Fitting a minibinder to a charged helical face of a Rhodoblastus HdeA/HdeB family protein

The site on this HdeA/HdeB family protein from Rhodoblastus posed a mixed chemical problem. Its largely helical surface set tyrosines and aliphatic side chains among lysines, histidines, an arginine and a glutamate, so a binder had to cover nonpolar patches while accommodating the charges beside them.

Target sequence: MNRNLFVAVALLAAFAGRPASAQVVLQMDQITCRQFLDADPERQILIGSWVGGYYSASKNLNIFQSIYAKRNTEVAVKYCEKHKDDSFLNVWMKTAH

Starting minibinder, 86 residues: SEDEAEAILEVLADILKELVTAIKKGNEEKIKEYAELLKHYVKVLKEAIKDEDEEIKDKIKSELIKIPNKFGNERAAKIFNEIVKS

A model of the two together, with the target as the first chain:
């Protein structure tokens, strides 16, 4: 194989070399509303995007409609403010439409 | 549930606020987009309260019809009221 395949393999190997203790491993159904609300915006986007993708996969959807994703997140957040011990994933799945 | 309904009411107010902005800018494409969002979340609201007590339904309905009063825009209020009526 040529240089381009070698570069791609080298990049994967660099990422694979990280210690397991340095990686982030999240059980998404155990993230509470409190943890989501208290997270910084970057973590909120990461969690929300994953949960939105999880929802879409459960419905066999392969399109993203940002106008509904934004508003579904806002509904989930407003609900979470009154239900801080609930699972954020469960709240999202309940309130998404 | 009532808490889900209250969350949806807040989002409807936010969408209506954005509709008012689109009307003031004359952005007809955005006006149509926000009207469709309002239709969707009014439907979601009705589903969220369908099994609630009449007292809770009346409370949520009262809050819903008051939302346009916050913004003072005749066209937005007309669009919103037509959606709620349907």
């Amino acid at each position: 194989m040529n240089r381009n395949l070698f570069v791609a393999v080298a990049l994967l190997a660099a990422f694979a070399g990280r210690p397991a203790s340095a990686q982030v491993v999240l059980q998404m159904d155990q993230i509470t509303c409190r943890q989501f609300l208290d997270a910084d915006p970057e973590r909120q986007i990461l969690i929300g995007s994953w949960v939105g993708g999880y929802y879409s996969a459960s419905k066999n959807l392969n399109i993203f409609q940002s106008i509904y994703a934004k508003r579904n997140t806002e509904v989930a957040v407003k609900y979470c403010e009154k239900h801080k011990d609930d699972s954020f994933l469960n709240v999202w799945m309940k309130t998404a439409h | 549930s009532e808490d889900e309904a209250e969350a949806i009411l807040e989002v409807l107010a936010d969408i209506l606020k954005e509709l008012v902005t689109a009307i003031k800018k004359g952005n007809e494409e955005k006006i149509k987009e926000y009207a469709e969002l309002l239709k969707h979340y009014v439907k979601v609201l009705k589903e969220a309260i369908k099994d609630e007590d009449e007292e809770i339904k009346d409370k949520i309905k009262s809050e819903l019809i008051k939302i346009p009063n916050k913004f003072g825009n005749e066209r937005a209020a007309k669009i919103f009221n037509e959606i709620v009526k349907s």

All structures and outcomes here were computed, and no binding was measured.

At the start, binder helix 1 ran along the target from His83 and Tyr79 past Lys78 and Val75 to Arg71, while helix 2 reached target Ile67, Tyr68, Asn72 and His97. Each trial mutated the parent, meaning the best binder design up to that point.

Trial 1. Glu4Gln/Val11Leu gave a far poorer predicted binder than the parent. Binder Glu4 had rested against target Tyr79 and Thr95, and Val11 against target Arg71, Glu74 and Val75. The variant could not be placed reliably. Leucine's longer reach may have crowded the middle of the interface, but its effect could not be separated from that of the glutamine.

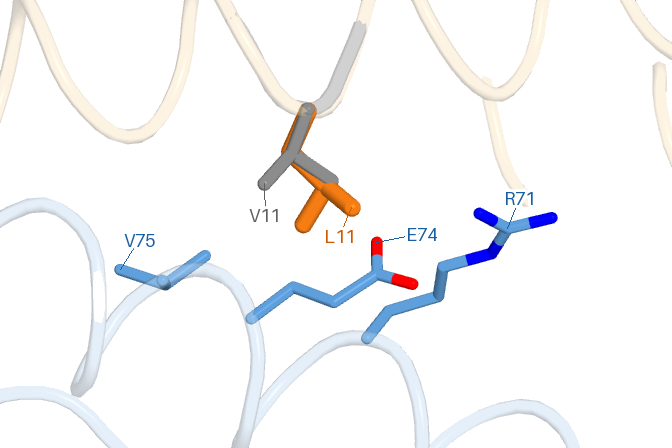
Val11Leu overlaid on the parent's pose, with the old side chain gray, the new one orange, and target Arg71, Glu74 and Val75 blue. Dashes in these pictures mark polar contacts in a single prediction; the text goes by what most predictions agree on, which may be fewer bonds.

Trial 2. Asp3His/Val44Ala was also a much poorer predicted binder. Binder Asp3 had touched target Tyr79 and hydrogen-bonded to target His83, while Val44 on helix 2 met target His97. No dependable complex emerged. Exchanging a short carboxylate for an imidazole ring plausibly disturbed the hydrogen bond, although neither mutation was tested alone.

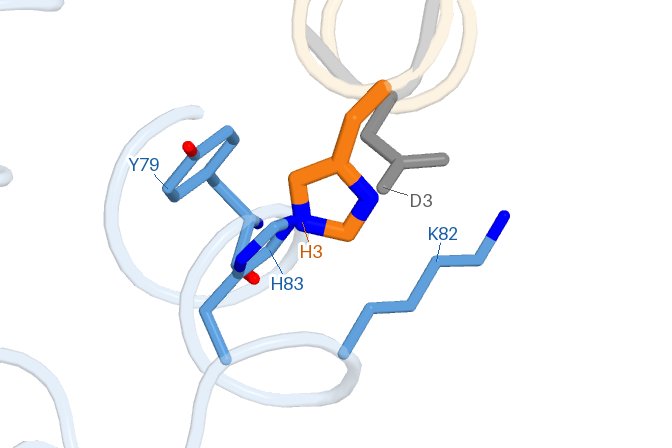
Asp3His overlaid on the parent's pose, near target Tyr79, Lys82 and His83.

Trial 3. Glu18Lys/Glu33Leu/Leu37Met made a poorer predicted binder. Binder Glu18 had formed a salt bridge with target Arg71, Leu37 had covered target Ile67 and Tyr68, and Glu33 had only grazed that isoleucine. The variant's position was uncertain, but putting a positive lysine opposite the arginine was a likely cost.

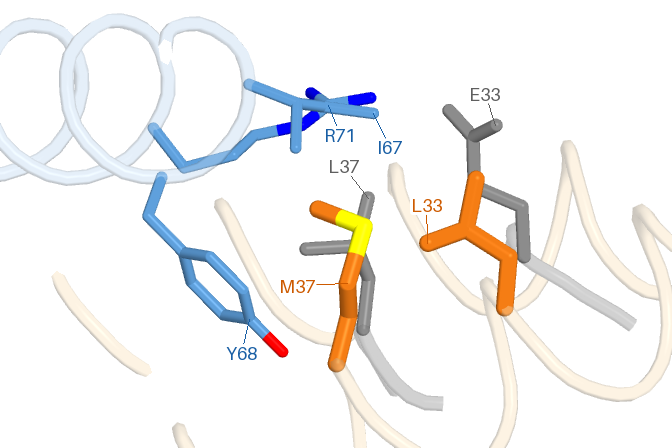
Leu37Met and Glu33Leu beside target Ile67, Tyr68 and Arg71.

Trial 4. With Glu10Gln/Val44Phe, the design became a poorer predicted binder. Binder Gln10 still lay against target Lys78 but, being neutral, lost the salt bridge. Phe44 contacted target His97 as valine had, so the larger ring found no new partner. A salt bridge appeared between binder Asp3 and target Lys82, evidently without making up the difference.

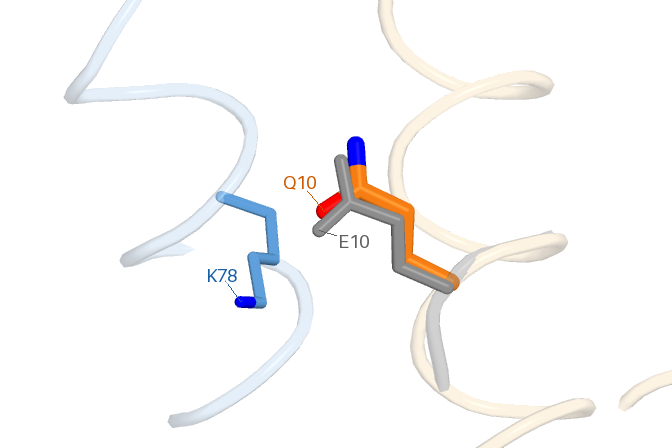
Glu10Gln next to target Lys78.

Trial 5. Glu4Lys/His40Phe produced a far poorer predicted binder. Binder His40 had leaned on target Tyr68 and His97 and hydrogen-bonded to the latter's backbone, a bond that phenylalanine's side chain cannot make. Lys4 reversed the binder's charge beside target Tyr79 and Thr95, on a face already rich in lysine. Either change could explain why no convincing arrangement was found.

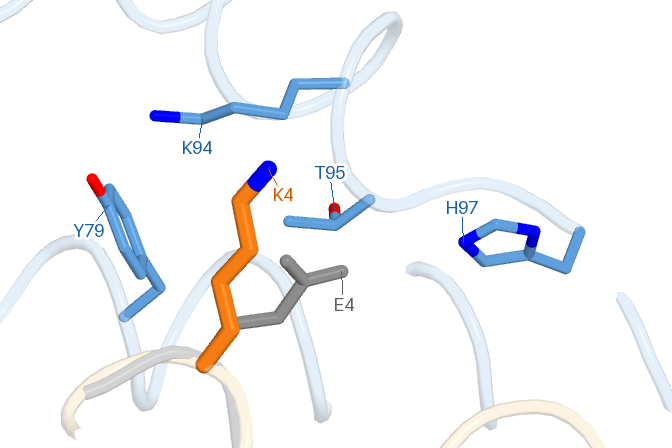
Glu4Lys superimposed on the parent's pose, with target Tyr79, Lys94, Thr95 and His97.

Trial 6. Ser1Asp/Glu4Asn yielded a better predicted binder and became the parent. At the binder's N-terminus, Ser1 had scarcely reached target Tyr79, whereas Asp1 hydrogen-bonded to it. The shorter Asn4 kept the contacts with target Tyr79 and Thr95. Binder Ile8 and Val44 both picked up target Ala96, and Val44 left target His97. A carboxylate is a good acceptor for a tyrosine hydroxyl, making the new bond a plausible contributor, though the gain belonged to the pair.

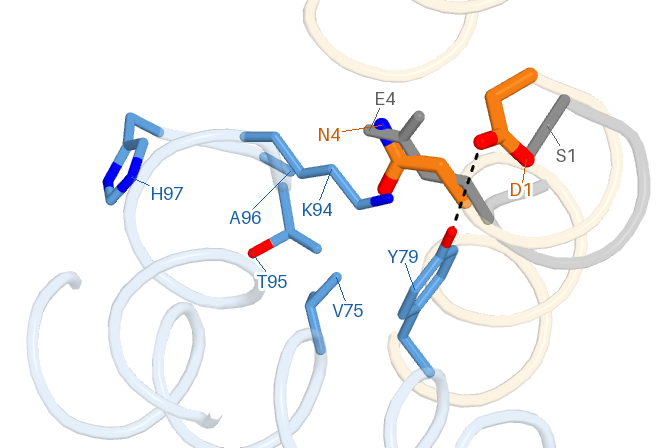
Glu4Asn and Ser1Asp with target Val75, Tyr79, Lys94, Thr95, Ala96 and His97.

Trial 7. Glu10Asp/Glu18Asp was a better predicted binder again, and both mutations were carried forward. Each shortened a helix 1 acid by a methylene. In this parent, Glu18 had only brushed target Arg71, and Asp18 restored the salt bridge. Binder Asp10 stayed against target Lys78 but gave up its salt bridge there. The trade suggested that pairing with the arginine mattered more than pairing with the lysine.

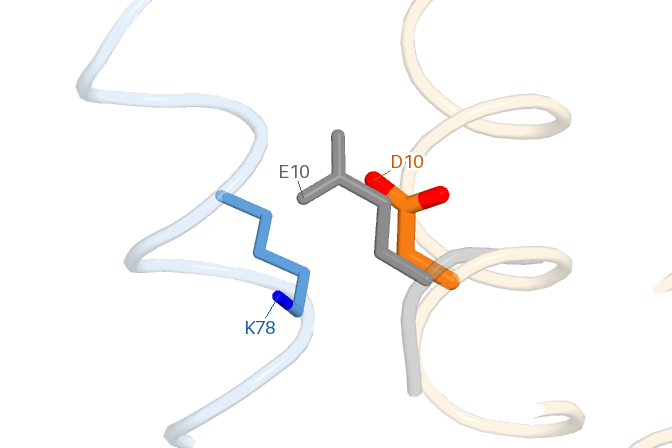
Glu10Asp beside target Lys78.

Trial 8. Asn4Gln/Ala7Gln/Ile15Tyr left a much poorer predicted binder. Binder Ala7 had nestled among target Val75, Lys78 and Tyr79, with Asn4 against target Tyr79 and Thr95 and Ile15 against target Arg71. All three replacements added bulk to the contact face of helix 1 and may have held it off the target, though the model was too uncertain to show this.

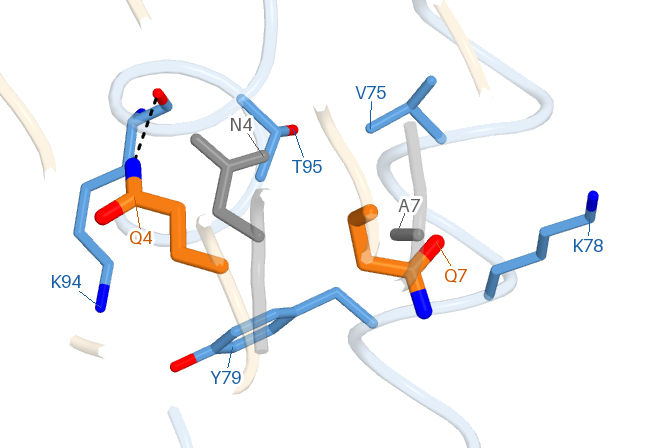
Asn4Gln and Ala7Gln near target Val75, Lys78, Tyr79, Lys94 and Thr95.

Trial 9. Ile8Leu/Leu37Phe came out as a far poorer predicted binder. Binder Ile8 had sat on target Val75, and Leu37 on target Ile67 and Tyr68. Both positions remained hydrophobic, yet the variant had no well-defined placement, which implied that side-chain shape mattered at one or both.

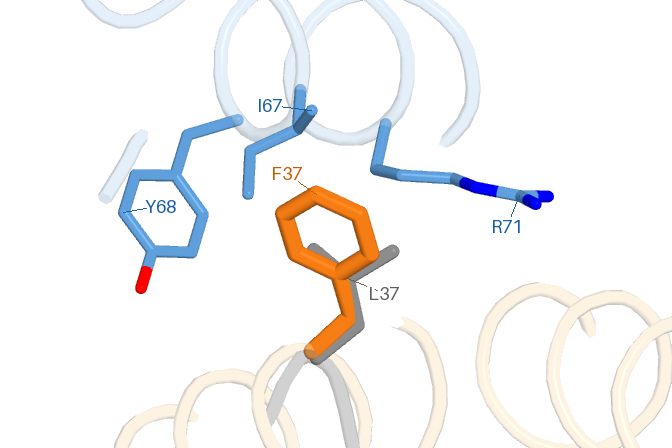
Leu37Phe laid over the parent's pose, with target Ile67, Tyr68 and Arg71.

Trial 10. Ile8Phe/Glu33Gln/Leu37Val likewise gave a far poorer predicted binder. It put a large nonpolar ring opposite target Val75, neutralized the acid now touching target Ile67, and shortened the side chain spanning target Ile67 and Tyr68. Without a trustworthy complex, a poor fit on helix 1 and lost reach on helix 2 both remained possible.

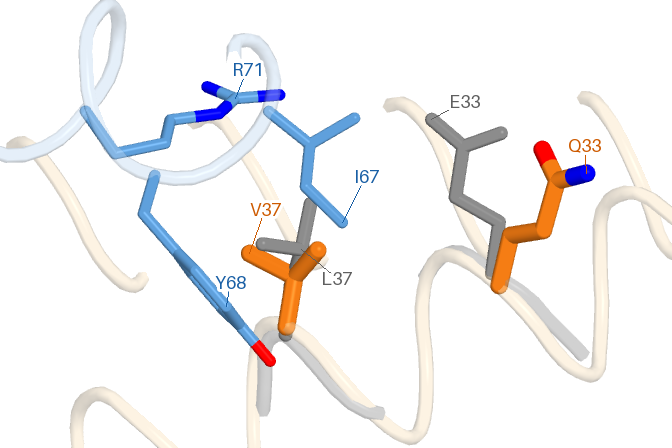
Leu37Val and Glu33Gln overlaid on the parent's pose, beside target Ile67, Tyr68 and Arg71.

Trial 11. Ala7Pro/Asp10Glu turned the parent into a much poorer predicted binder, with no reliable placement. Binder Glu10 merely restored the starting residue beside target Lys78. Proline was the stronger suspect, since it lacks a backbone amide hydrogen and could have distorted helix 1 where alanine had met target Val75, Lys78 and Tyr79.

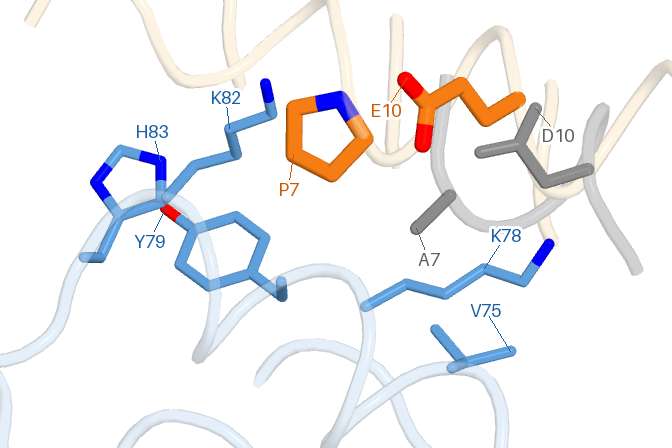
Ala7Pro and Asp10Glu with target Val75, Lys78, Tyr79, Lys82 and His83.

Trial 12. Asp18Ile/Val44Ala was a far poorer predicted binder. Isoleucine could not replace the salt bridge from binder Asp18 to target Arg71, and alanine trimmed a side chain that was again touching target His97. The new contacts were unresolved, but losing the acid offered an explanation consistent with trial 3.

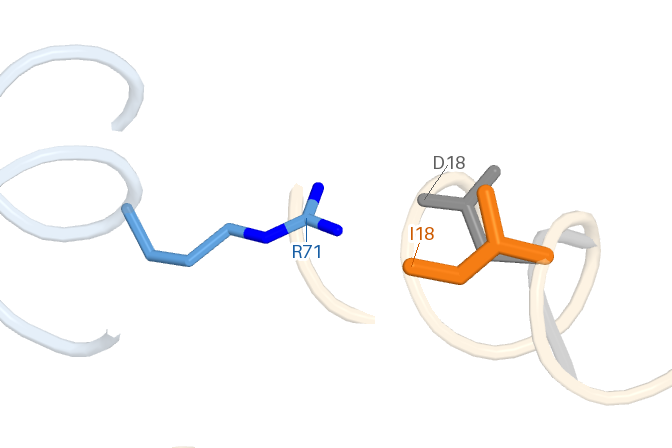
Asp18Ile superimposed on the parent's pose, next to target Arg71.

Trial 13. Ala35Val/Lys70Arg gave a comparable predicted binder, and the parent was retained. Neither binder position 35 in helix 2 nor position 70 in helix 3 made a lasting target contact before or after, which probably explained why these conservative changes had so little effect.

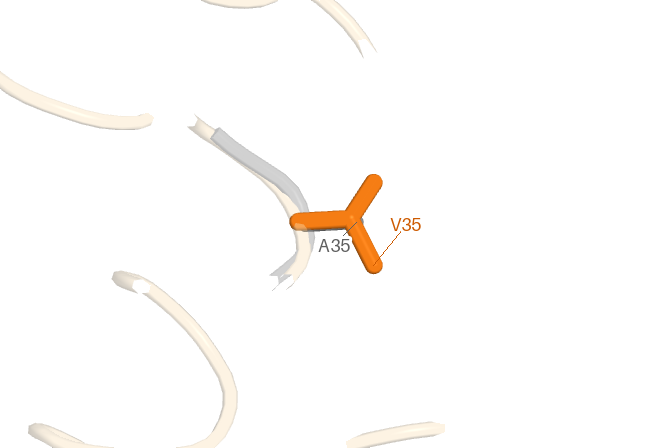
Ala35Val, with no target residue near enough to be drawn.

Trial 14. Asn4Leu/Val11Ile was about as good a predicted binder as the parent and was not adopted. Binder Leu4 kept target Tyr79 but lost Thr95, while Ile11 kept target Arg71, Glu74 and Val75 but lost Lys78. Binder Asp10 gained a salt bridge to that lysine, and Ile8 slipped off target Val75. These shifts may have cancelled. Isoleucine also shares valine's β-branching, which the leucine in trial 1 lacked.

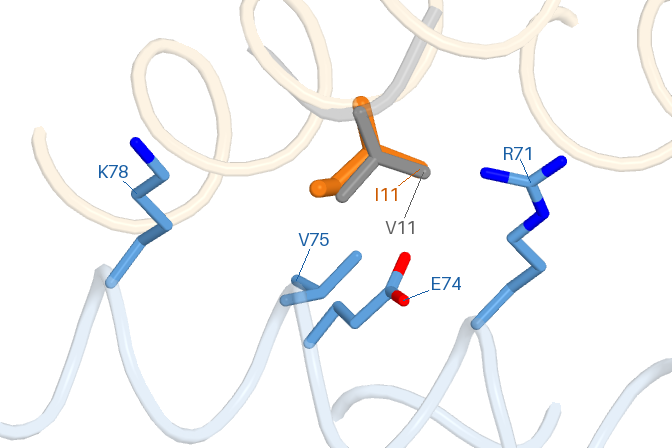
Val11Ile among target Arg71, Glu74, Val75 and Lys78.

Trial 15. Asp3Thr/Ala7Lys/Glu33Leu resulted in a much poorer predicted binder. The binder lost the carboxylate that had hydrogen-bonded to target His83, along with the acid beside target Ile67. Its Lys7 also brought length and positive charge toward target Lys78 and Tyr79. Crowding and repulsion were both plausible, but no credible complex was available to check them.

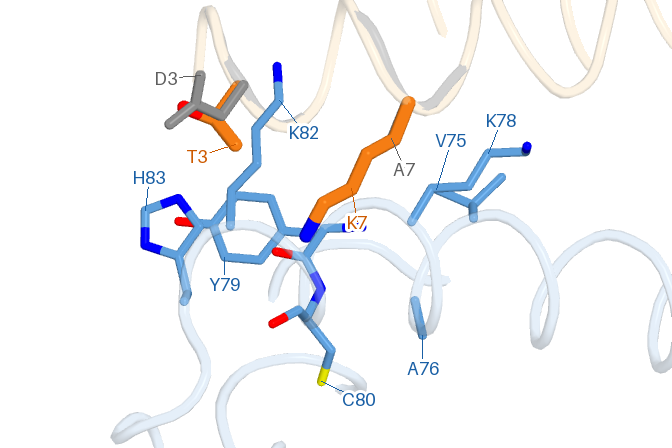
Ala7Lys and Asp3Thr laid over the parent's pose, near target residues including Val75, Lys78, Tyr79 and His83.

Trial 16. Ile8His/Val44Ala/Lys66Asp made a better predicted binder, which became the parent. Binder His8 kept the contact with target Val75 and also reached target Thr95, hydrogen-bonding to its backbone. Ala44 still touched target His97, now joined by binder Glu47, while position 66 on helix 3 had no persistent target contact as either residue. Histidine's ability to both pack and hydrogen-bond, which leucine and phenylalanine lacked, was a reasonable but unisolated explanation. Val44Ala had appeared in two failed trials, showing that a poor combination need not condemn each member.

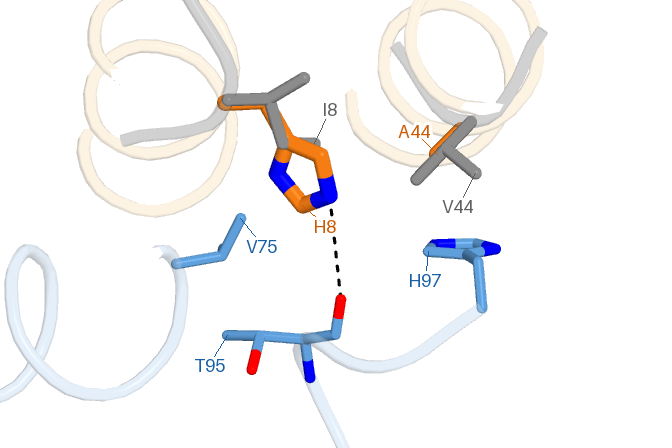
Ile8His and Val44Ala with target Val75, Thr95 and His97.

Trial 17. Ala7Gln/Ala44Leu/Glu47Arg proved a far poorer predicted binder, and its placement was unresolved. Binder Ala7 had fitted against target Lys78 and Tyr79, and both Ala44 and Glu47 against target His97. Glutamine may again have been too large for position 7, although added bulk and a reversed charge on helix 2 could also have contributed.

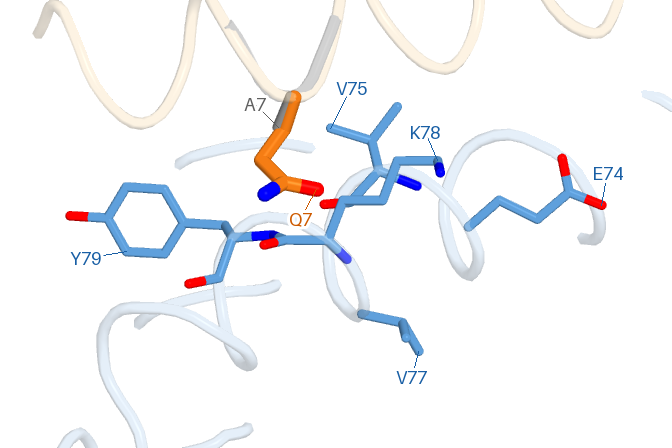
Ala7Gln overlaid on the parent's pose, with target Glu74, Val75, Val77, Lys78 and Tyr79.

Trial 18. Asp3Gln/Glu6Pro/Ala7Leu gave a much poorer predicted binder. It neutralized the binder's partner for target His83 and enlarged the residue facing target Lys78 and Tyr79. Binder Glu6 had made no consistent target contact, but proline there could have bent helix 1. No reliable complex distinguished these causes.

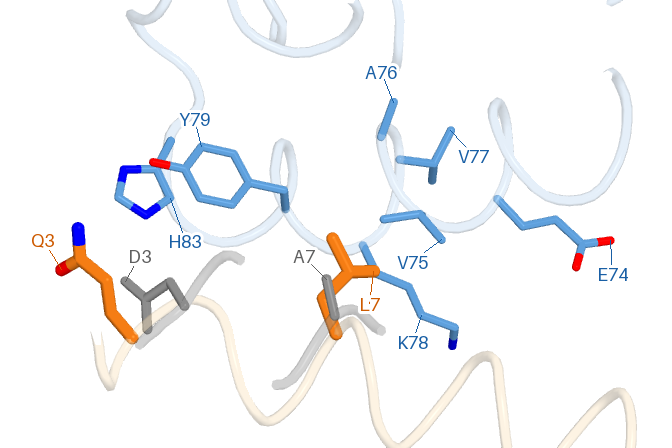
Ala7Leu and Asp3Gln superimposed on the parent's pose, near target residues including Val75, Lys78, Tyr79 and His83.

The best design overall came from trial 16 and carried Ser1Asp/Glu4Asn/Ile8His/Glu10Asp/Glu18Asp/Val44Ala/Lys66Asp. It was a far better predicted binder than the starting design, with a confidently modelled interface.

Final sequence: DEDNAEAHLDVLADILKDLVTAIKKGNEEKIKEYAELLKHYVKALKEAIKDEDEEIKDKIKSELIDIPNKFGNERAAKIFNEIVKS

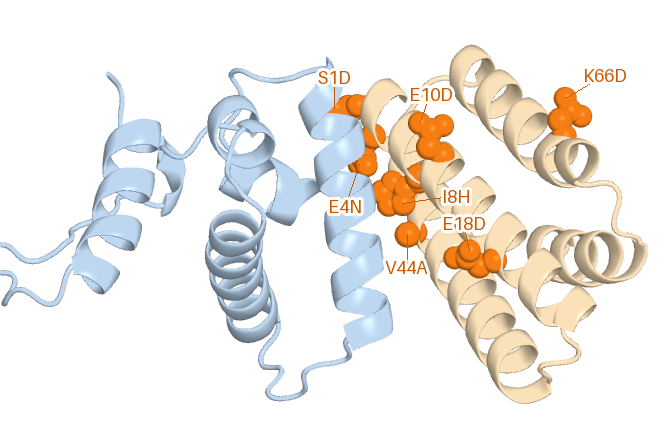
The whole final complex, with the target pale blue, the binder pale orange, and side chains that differ from the start as orange spheres.

Against this target, the predictions favored short acids at both ends of the binder's helix 1 contact strip. Asp1 hydrogen-bonded to target Tyr79 and formed a salt bridge with target Lys94, Asp3 bonded to target His83, and Asp18 paired with target Arg71. Between them, the preferred binder residues were Asn4 against target Tyr79, a small Ala7 against target Lys78 and Tyr79, Asp10 beside that lysine, and β-branched Val11 and Ile15 along the arginine. Leu4 and Ile11 were tolerated together. Position 8 did best with histidine, which covered target Val75 while bonding to the backbone of target Thr95.

On helix 2, the favored design kept Leu37 over target Ile67 and Tyr68, and a small Ala44 beside target His97. Its polar aromatic residues supplied hydrogen bonds, His40 to the backbone of target His97 and the never-mutated Tyr41 to target Asn72 and the backbone of Tyr68.

The predictions disfavored larger residues at binder position 7, proline in helix 1, loss of the acids at positions 3 and 18, and replacement of Leu37 or His40. Because every trial combined mutations, each of these preferences remained an inference from the pattern across trials.